# Shaping an antibody interface on an acyl-CoA thioesterase

The target was an acyl-CoA thioesterase, a type of enzyme that hydrolyzes acyl-CoA into a free acid and coenzyme A. The site was a patch of strands and adjoining loops, approached by an antibody Fv with heavy (HC) and light (LC) chains.

Target sequence: MARSIETYRGTVFPWECDANGHMNVRHYVAKFDEGTWQFMAQIGATRAELARRNCGPMAVSQNIAYKRELVPGDTVVVASTVLALGTSSCRFRHVMSDTATGAVAAEMELVGVFVDLATRKATPVWPELRAKAEALLAARAEQAA

Starting design: VH: QVQLQHSGGGLEQPGGSLRISCAASGFTEKDYSDSWVRQAPGKGLQWVSTIFVLIGLTHYADSVRGRFTVSRDTSKNMVYLQMNSLRVEDTALYYCVKRYSDGQFWGQGTLVTVSS VL: DIQMTQSPATLSVSPGETVTLSCRASQSIYRALAWYRHKAGQAPMILVSGRSSRASGAPARFSGSGYGTEFTLTITSLQSEDFAVYYCLQSFNYPKTFGQGTKVEVK

Backbone model:
Amino acid sequence: MARSIETYRGTVFPWECDANGHMNVRHYVAKFDEGTWQFMAQIGATRAELARRNCGPMAVSQNIAYKRELVPGDTVVVASTVLALGTSSCRFRHVMSDTATGAVAAEMELVGVFVDLATRKATPVWPELRAKAEALLAARAEQAA
Amino acid sequence: QVQLQHSGGGLEQPGGSLRISCAASGFTEKDYSDSWVRQAPGKGLQWVSTIFVLIGLTHYADSVRGRFTVSRDTSKNMVYLQMNSLRVEDTALYYCVKRYSDGQFWGQGTLVTVSS
Amino acid sequence: DIQMTQSPATLSVSPGETVTLSCRASQSIYRALAWYRHKAGQAPMILVSGRSSRASGAPARFSGSGYGTEFTLTITSLQSEDFAVYYCLQSFNYPKTFGQGTKVEVK
């Protein structure tokens, strides 16, 4: 399994930019949010699976670093990986990069939990999801060695 | 200022393996991505592989996927291409390309010849 | 895969002329296109990249235009070193793909 997976690919549209011609921070967040849902689906937390388990994702914390301005017509890719996995939580990172150069435009770290919708309490990460998240952790650890 | 030095290359038989590499010097910042581009005799340019430096995302042309592996040693700013299960059509001049800010630097290339 | 189609295949021109080369993508690549000049015996040279800016070190006579699927490279006042093969490259999606090339040769 690759160390990180692609979770969004797109462009900067003119209407996403402010009067200075640069993408507004709200649209960085929007593209990361699309990445979050794509990441969850790819590791097994699809809309159908969440509905079957009567649970939902909840963001506990987010940290975003904005590193480069983006202008209309720029093309970006978001790559996502797991940083840590707890009993009920997952910490993961999104990196938004220019598709042509690889230059990093922004990074987001997110801690999320799954919440049982009936009890409103955090629920343990289920085995299939844990297995995929652990595979991403192992691949990242091997690259660091 | 910035210099890219190729090493490796040479002659190999079909089914064999080679590793080629590219070292950079003179950089004041690290590059963002490393790519391999090749040109077979009498043919146009073909992109082969890219690795993104920070996130380690790798991509391959269809013709080499599963046979070639791109990697890097970040401490030495080296990029490698491990070429396994070589075929005659892999014969080409292989360029490394390092992308930096709004620019890019190309090596002079190393020749890989695959023949029986 | 995104196919890049260049035209014309060959262009015969005299020094000092202005020429326009075309590149077409099989789907939108927005602005993620670069142009390269490749002279025999040398590494390719990037001329224009992503944001339609000339690349560092590229002569002012090169300019790029286009968005989406249709792109052009204009070379004003051709010099002796401009008789070469030109390639466009898309960098929106993988695999990255070059066009087949346009050969610009002396008339």

Every structure and binding outcome described here was computed, and none was measured. Numbering runs sequentially along each chain, without an antibody scheme. Binder residues carry HC or LC, and all others belong to the target. Each candidate was compared with the parent sequence, the best design up to that point.

## Aromatic side chains across the site

HC Phe52→Leu + LC Ile29→Tyr was predicted to diminish binding greatly. HC Phe52 had rested on target Val77, Ser97 and Gly102, whereas LC Ile29 only grazed Thr75. Leucine may have covered that surface less well than a flat ring, or tyrosine may have been too bulky. The candidate had no reliable pose, so these explanations remained inferences, and neither substitution could be singled out.

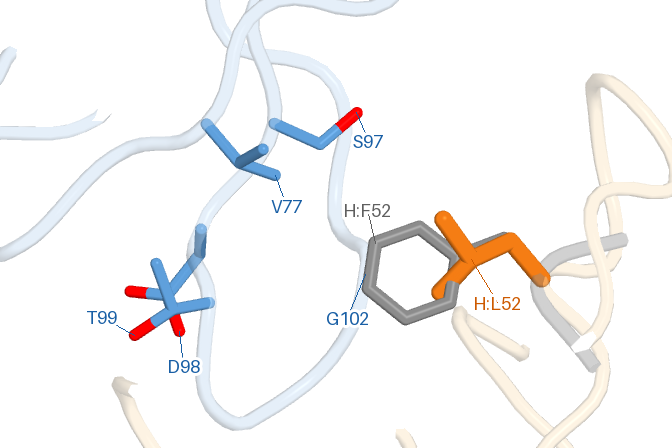
HC Phe52→Leu overlaid on the parent pose, with the old side chain gray, the new one orange, and target residues including Val77, Ser97 and Gly102 blue. The close-ups each come from a single predicted structure, whose polar contacts are dashed; the text follows the consensus of the predictions, so the two can differ.

HC Ser33→Lys + LC Phe92→Ile gave a far poorer predicted binder, again without a dependable pose. HC Ser33 had hydrogen-bonded to the target's Thr101 backbone, a short reach ill suited to lysine. LC Phe92 had bonded to Arg9 through its backbone and lain against Arg9, Gly10 and Thr75, packing that branched isoleucine might not reproduce.

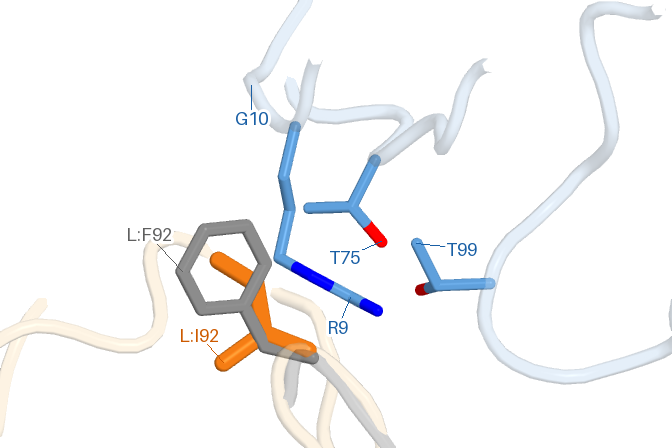
LC Phe92→Ile overlaid on the parent pose near target Arg9, Gly10 and Thr75.

With HC Tyr32→Arg + LC Tyr94→Arg, the Fv was much less likely to bind, by the model. HC Tyr32 had hydrogen-bonded to target Arg68 and covered Gly102 and Ala103, while LC Tyr94 leaned on Arg9. No clear pose emerged, but each substitution would have put positive charge beside a target arginine, inviting repulsion.

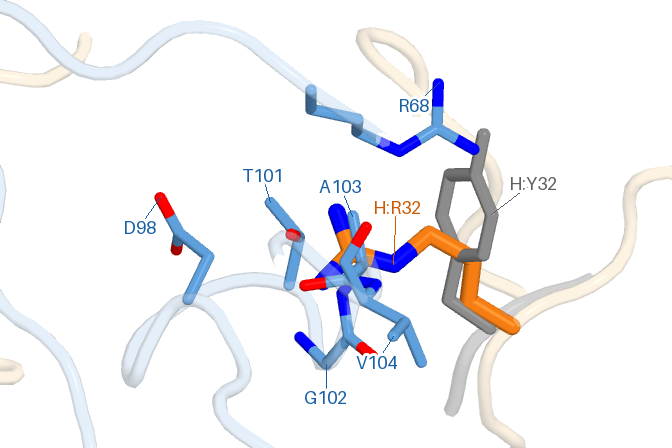
HC Tyr32→Arg overlaid on the parent pose near target Arg68, Gly102 and Ala103.

HC Tyr32→Phe + LC Tyr30→Val underperformed badly in silico and could not be placed with confidence. Phenylalanine kept the HC ring but lacked a hydroxyl for bonding to target Arg68. Valine removed the LC ring that had spanned Thr11, Phe13 and Thr75. Either loss could have mattered.

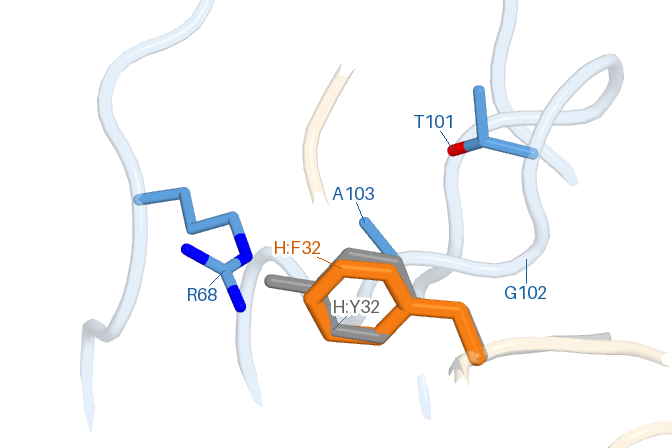
HC Tyr32→Phe overlaid on the parent pose near target Arg68, Gly102 and Ala103.

## The target's Glu69–Asp74 loop

LC Arg51→Tyr + LC Tyr94→Ile was predicted to diminish binding sharply, leaving the pose uncertain. LC Arg51 had formed a salt bridge with target Asp74, hydrogen-bonded to the Glu69 backbone and touched Val71. Neutral tyrosine could not supply that charge pairing. The accompanying isoleucine replaced the ring beside Arg9, with unknown effect.

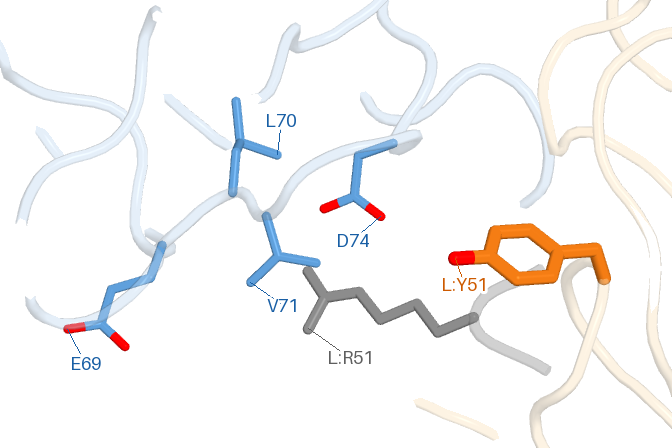
LC Arg51→Tyr overlaid on the parent pose near target Glu69, Val71 and Asp74.

HC Tyr32→Pro + LC Arg31→Phe made a much poorer predicted binder with no settled pose. Proline removed the ring and hydroxyl facing target Arg68 and may have distorted CDR-H1. LC Arg31 had hydrogen-bonded to the Pro72 backbone and lain over Gly73, and a phenylalanine side chain cannot donate such a bond.

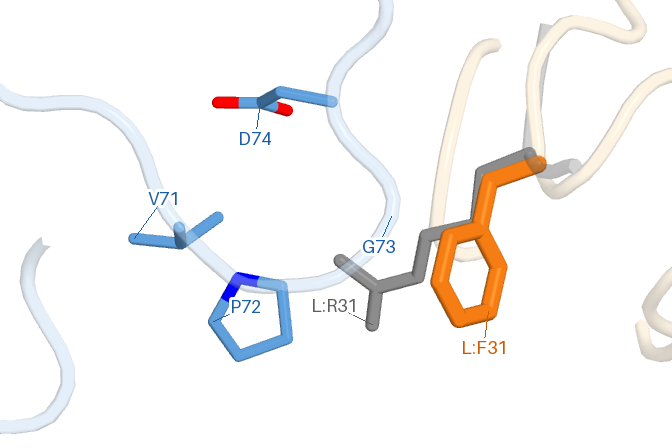
LC Arg31→Phe overlaid on the parent pose near target Pro72 and Gly73.

LC Arg31→Ile + LC Asn93→Trp also fell far behind in silico. Isoleucine offered no donor for target Pro72, and bulky tryptophan replaced a small amide that had bonded to and packed against Arg9. Lost polar contacts were a plausible cause, though no trustworthy pose confirmed it.

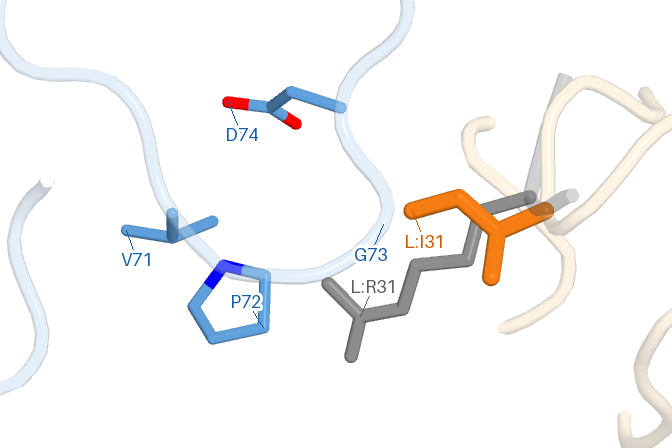
LC Arg31→Ile overlaid on the parent pose near target Pro72 and Gly73.

## CDR-H2 and the light-chain loops

By the model, HC Ile55→Tyr + HC Gly56→Tyr was far less likely to bind. HC Ile55 had sat on target Ala79 and Val95, with its backbone bonded to Ser4, while HC Gly56 just brushed Arg3. The pose was unresolved, but adjacent large rings may have crowded this small hydrophobic patch.

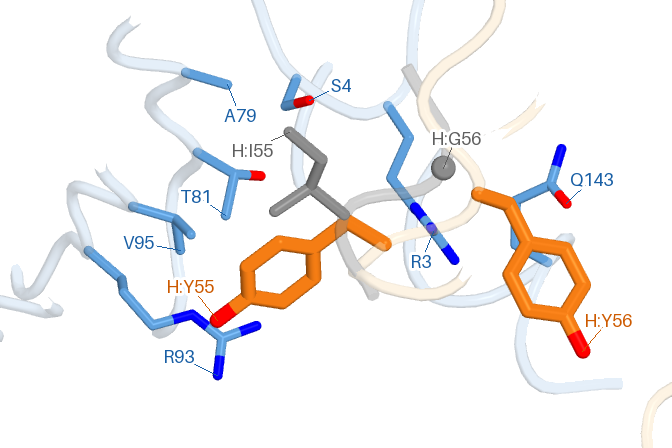
HC Ile55→Tyr + HC Gly56→Tyr overlaid on the parent pose near target Arg3, Ser4, Ala79 and Val95.

HC Phe52→Asn + LC Arg31→Lys produced a large drop in predicted binding and no firm pose. Asparagine put a small polar group where a ring had covered target Val77. Lysine preserved the charge near Pro72, although it lacks arginine's reach and broad hydrogen-bonding head.

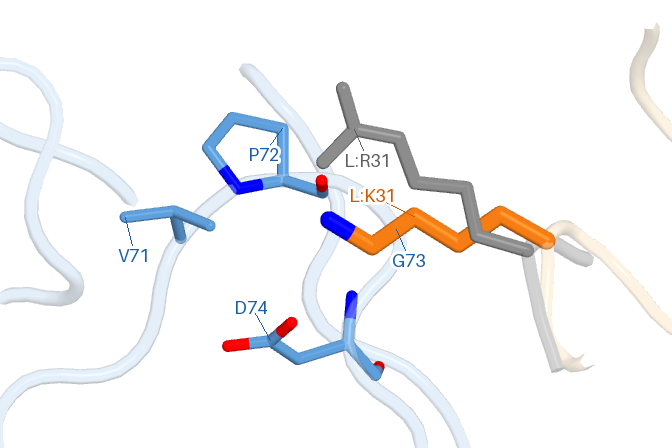
LC Arg31→Lys overlaid on the parent pose near target Pro72 and Gly73.

LC Arg51→Trp + LC Phe92→Trp strongly underperformed in silico, with no convincing placement. Like tyrosine before it, LC Trp51 could not form the salt bridge to target Asp74. LC Trp92 remained aromatic but may have been too large for the space by Gly10 and Thr75.

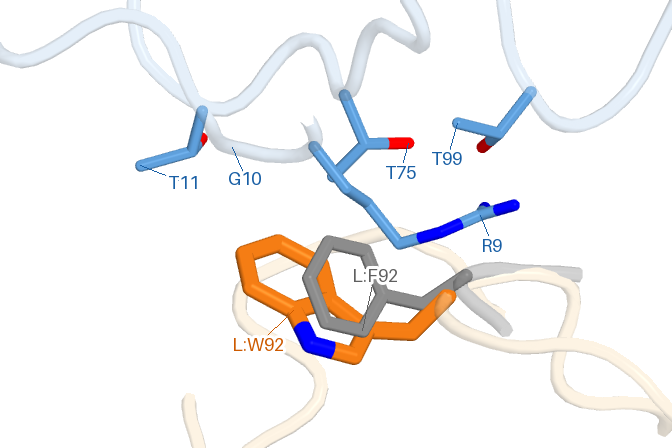
LC Phe92→Trp overlaid on the parent pose near target Arg9, Gly10 and Thr75.

HC Ile55→Leu + HC Gly56→Tyr was a far poorer predicted binder, also lacking a reliable pose. Leucine retained the hydrophobic character facing target Ala79 and Val95, which cast suspicion on the recurring tyrosine near Arg3. Even so, leucine's different branching could have disturbed the fit.

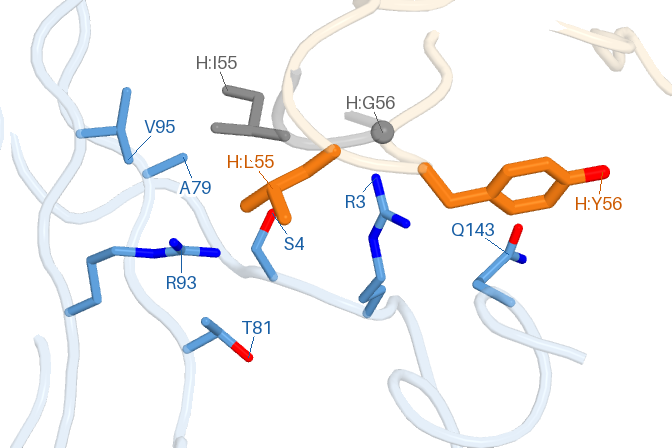
HC Ile55→Leu + HC Gly56→Tyr overlaid on the parent pose near target Arg3, Ser4, Ala79 and Val95.

## Around target Val104 and Thr75

HC Leu54→Glu + LC Tyr30→Phe was predicted to boost binding and became the parent sequence. HC Leu54 had simply packed on target Val104. Glutamate kept that contact and added a salt bridge to Arg93, despite lying near the like-charged Glu107. LC Phe30 stayed on Thr11 and Thr75 but lost Phe13, and HC Tyr32 gained contact with Thr101. The salt bridge was an attractive explanation, although the two substitutions were never separated.

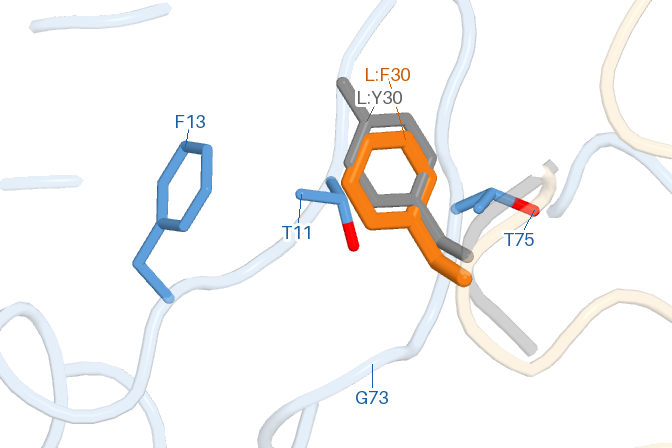
LC Tyr30→Phe beside target Thr11, Phe13, Gly73 and Thr75.

Against this new parent, HC Leu57→Ile + LC Ala32→Arg was much less likely to bind, by the model, and its pose was doubtful. HC Leu57 had only skimmed target Ser4 and Ala79. LC Ala32 had fitted against Thr75, where there may have been no room for a long, charged side chain.

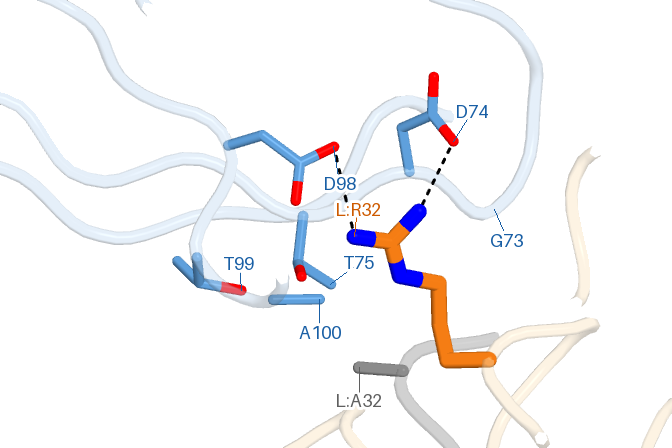
LC Ala32→Arg beside target Asp74, Thr75 and Thr99.

HC Glu54→Phe + LC Asn93→Asp was predicted to diminish binding severely. Phenylalanine gave up the new salt bridge to target Arg93. Aspartate might have been expected to suit Arg9, the partner of LC Asn93, but with no credible pose its contribution could not be judged.

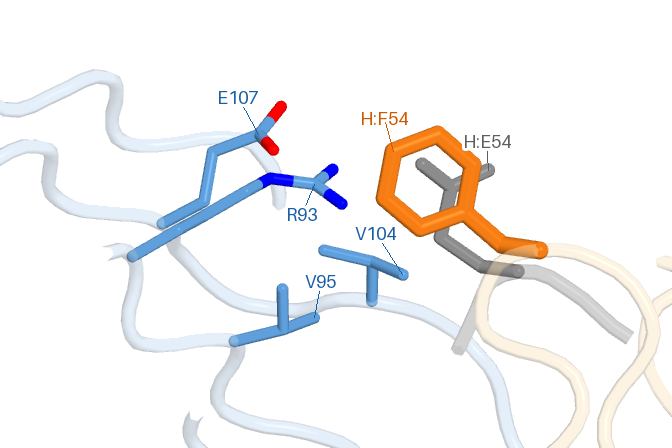
HC Glu54→Phe overlaid on the parent pose near target Arg93, Val104 and Glu107.

HC Phe52→Asn + HC Ile55→Tyr underperformed by a wide margin in silico and yielded no clear pose. It removed the ring covering target Val77, Ser97, Thr99 and Gly102 and enlarged the side chain on Ala79 and Val95. Both changes probably strained the packing of CDR-H2 on the strands.

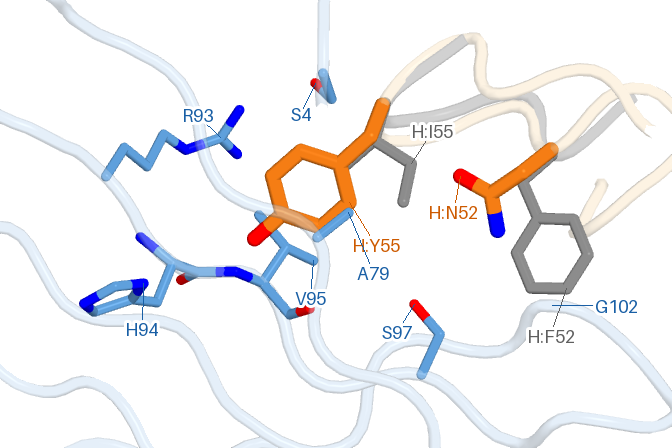
HC Phe52→Asn + HC Ile55→Tyr overlaid on the parent pose near target Ala79, Val95, Ser97 and Gly102.

## Target Arg68 and Arg9

HC Ser101→Glu + LC Tyr94→Thr gave a better predicted binder, and both substitutions passed into the parent sequence. HC Ser101 had made no lasting contact, whereas glutamate formed a salt bridge with target Arg68. LC Tyr94 had packed on Arg9 and, in the preceding parent, bonded to the Thr99 backbone, but threonine merely grazed Arg9. HC Leu57 gained packing on Val77, while HC Tyr32 lost Thr101 and LC Asn93 lost its hydrogen bond to Arg9. The new charge pair may have outweighed these losses.

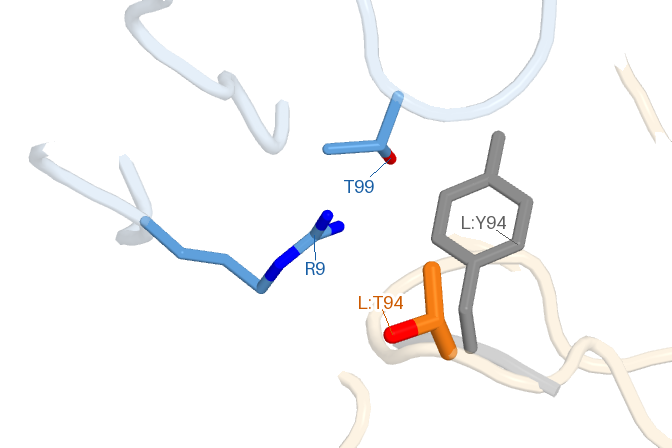
LC Tyr94→Thr beside target Arg9 and Thr99.

HC Gly56→Asp + LC Phe92→Ser was less likely to bind, by the model, and was not kept. Aspartate packed against target Arg3, which glycine had only brushed. Serine preserved the backbone bond to Arg9 but lost the ring's packing on Arg9, Gly10 and Thr75. Elsewhere, HC His59 bonded to Glu6, LC Thr94 bonded to Arg9 and LC Arg31 touched Asp74, but LC Arg51 lost its hold on Glu69, Val71 and Asp74. The gains apparently did not repay the lost packing and salt bridge.

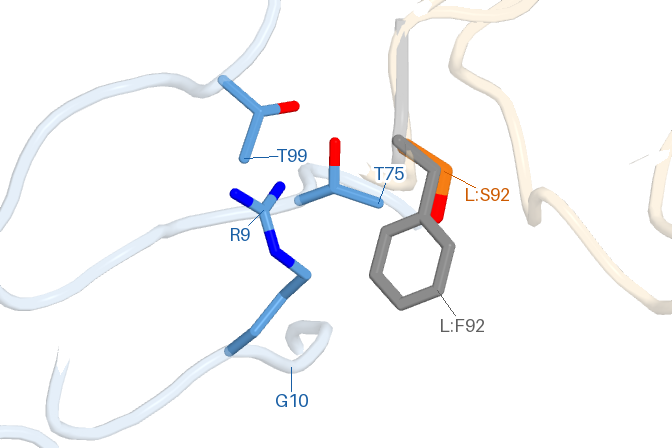
LC Phe92→Ser beside target Arg9, Gly10 and Thr75.

## What the predictions favored

The best design carried HC Leu54→Glu + HC Ser101→Glu + LC Tyr30→Phe + LC Tyr94→Thr. It far outperformed the starting design in silico, with a confidently modelled interface.

Final design: VH: QVQLQHSGGGLEQPGGSLRISCAASGFTEKDYSDSWVRQAPGKGLQWVSTIFVEIGLTHYADSVRGRFTVSRDTSKNMVYLQMNSLRVEDTALYYCVKRYEDGQFWGQGTLVTVSS VL: DIQMTQSPATLSVSPGETVTLSCRASQSIFRALAWYRHKAGQAPMILVSGRSSRASGAPARFSGSGYGTEFTLTITSLQSEDFAVYYCLQSFNTPKTFGQGTKVEVK

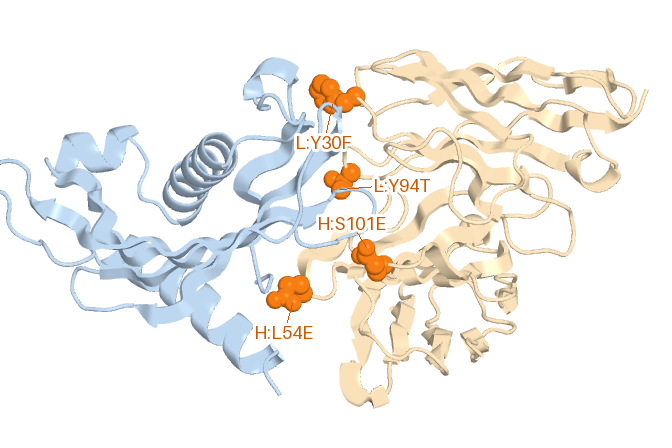
The final complex, with the target pale blue, the binder pale orange and side chains that differ from the start shown as orange spheres.

Because substitutions came in pairs, the preferences at single positions remained inferences. The predictions favored complementary charges around the site: HC Glu54 at target Arg93, HC Glu101 at Arg68 and LC Arg51 at Asp74. Between them, they favored rings at HC Phe52, LC Phe30 and LC Phe92 over the Val77 and Thr75 surfaces, with aliphatic HC Ile55 and HC Leu57 against Ala79.

Hydrogen bonds completed the modelled interface. HC Tyr32 engaged Arg68, while HC Ser33, LC Arg31 and LC Lys96 met the target backbone at Thr101, Pro72 and Ala100. LC position 94 tolerated a small polar side chain.

The predictions argued against positive charge beside the target's arginines, against bulk at HC positions 33, 55 and 56 or LC position 32, and against giving up the packing rings or the arginines that held the Glu69–Asp74 loop.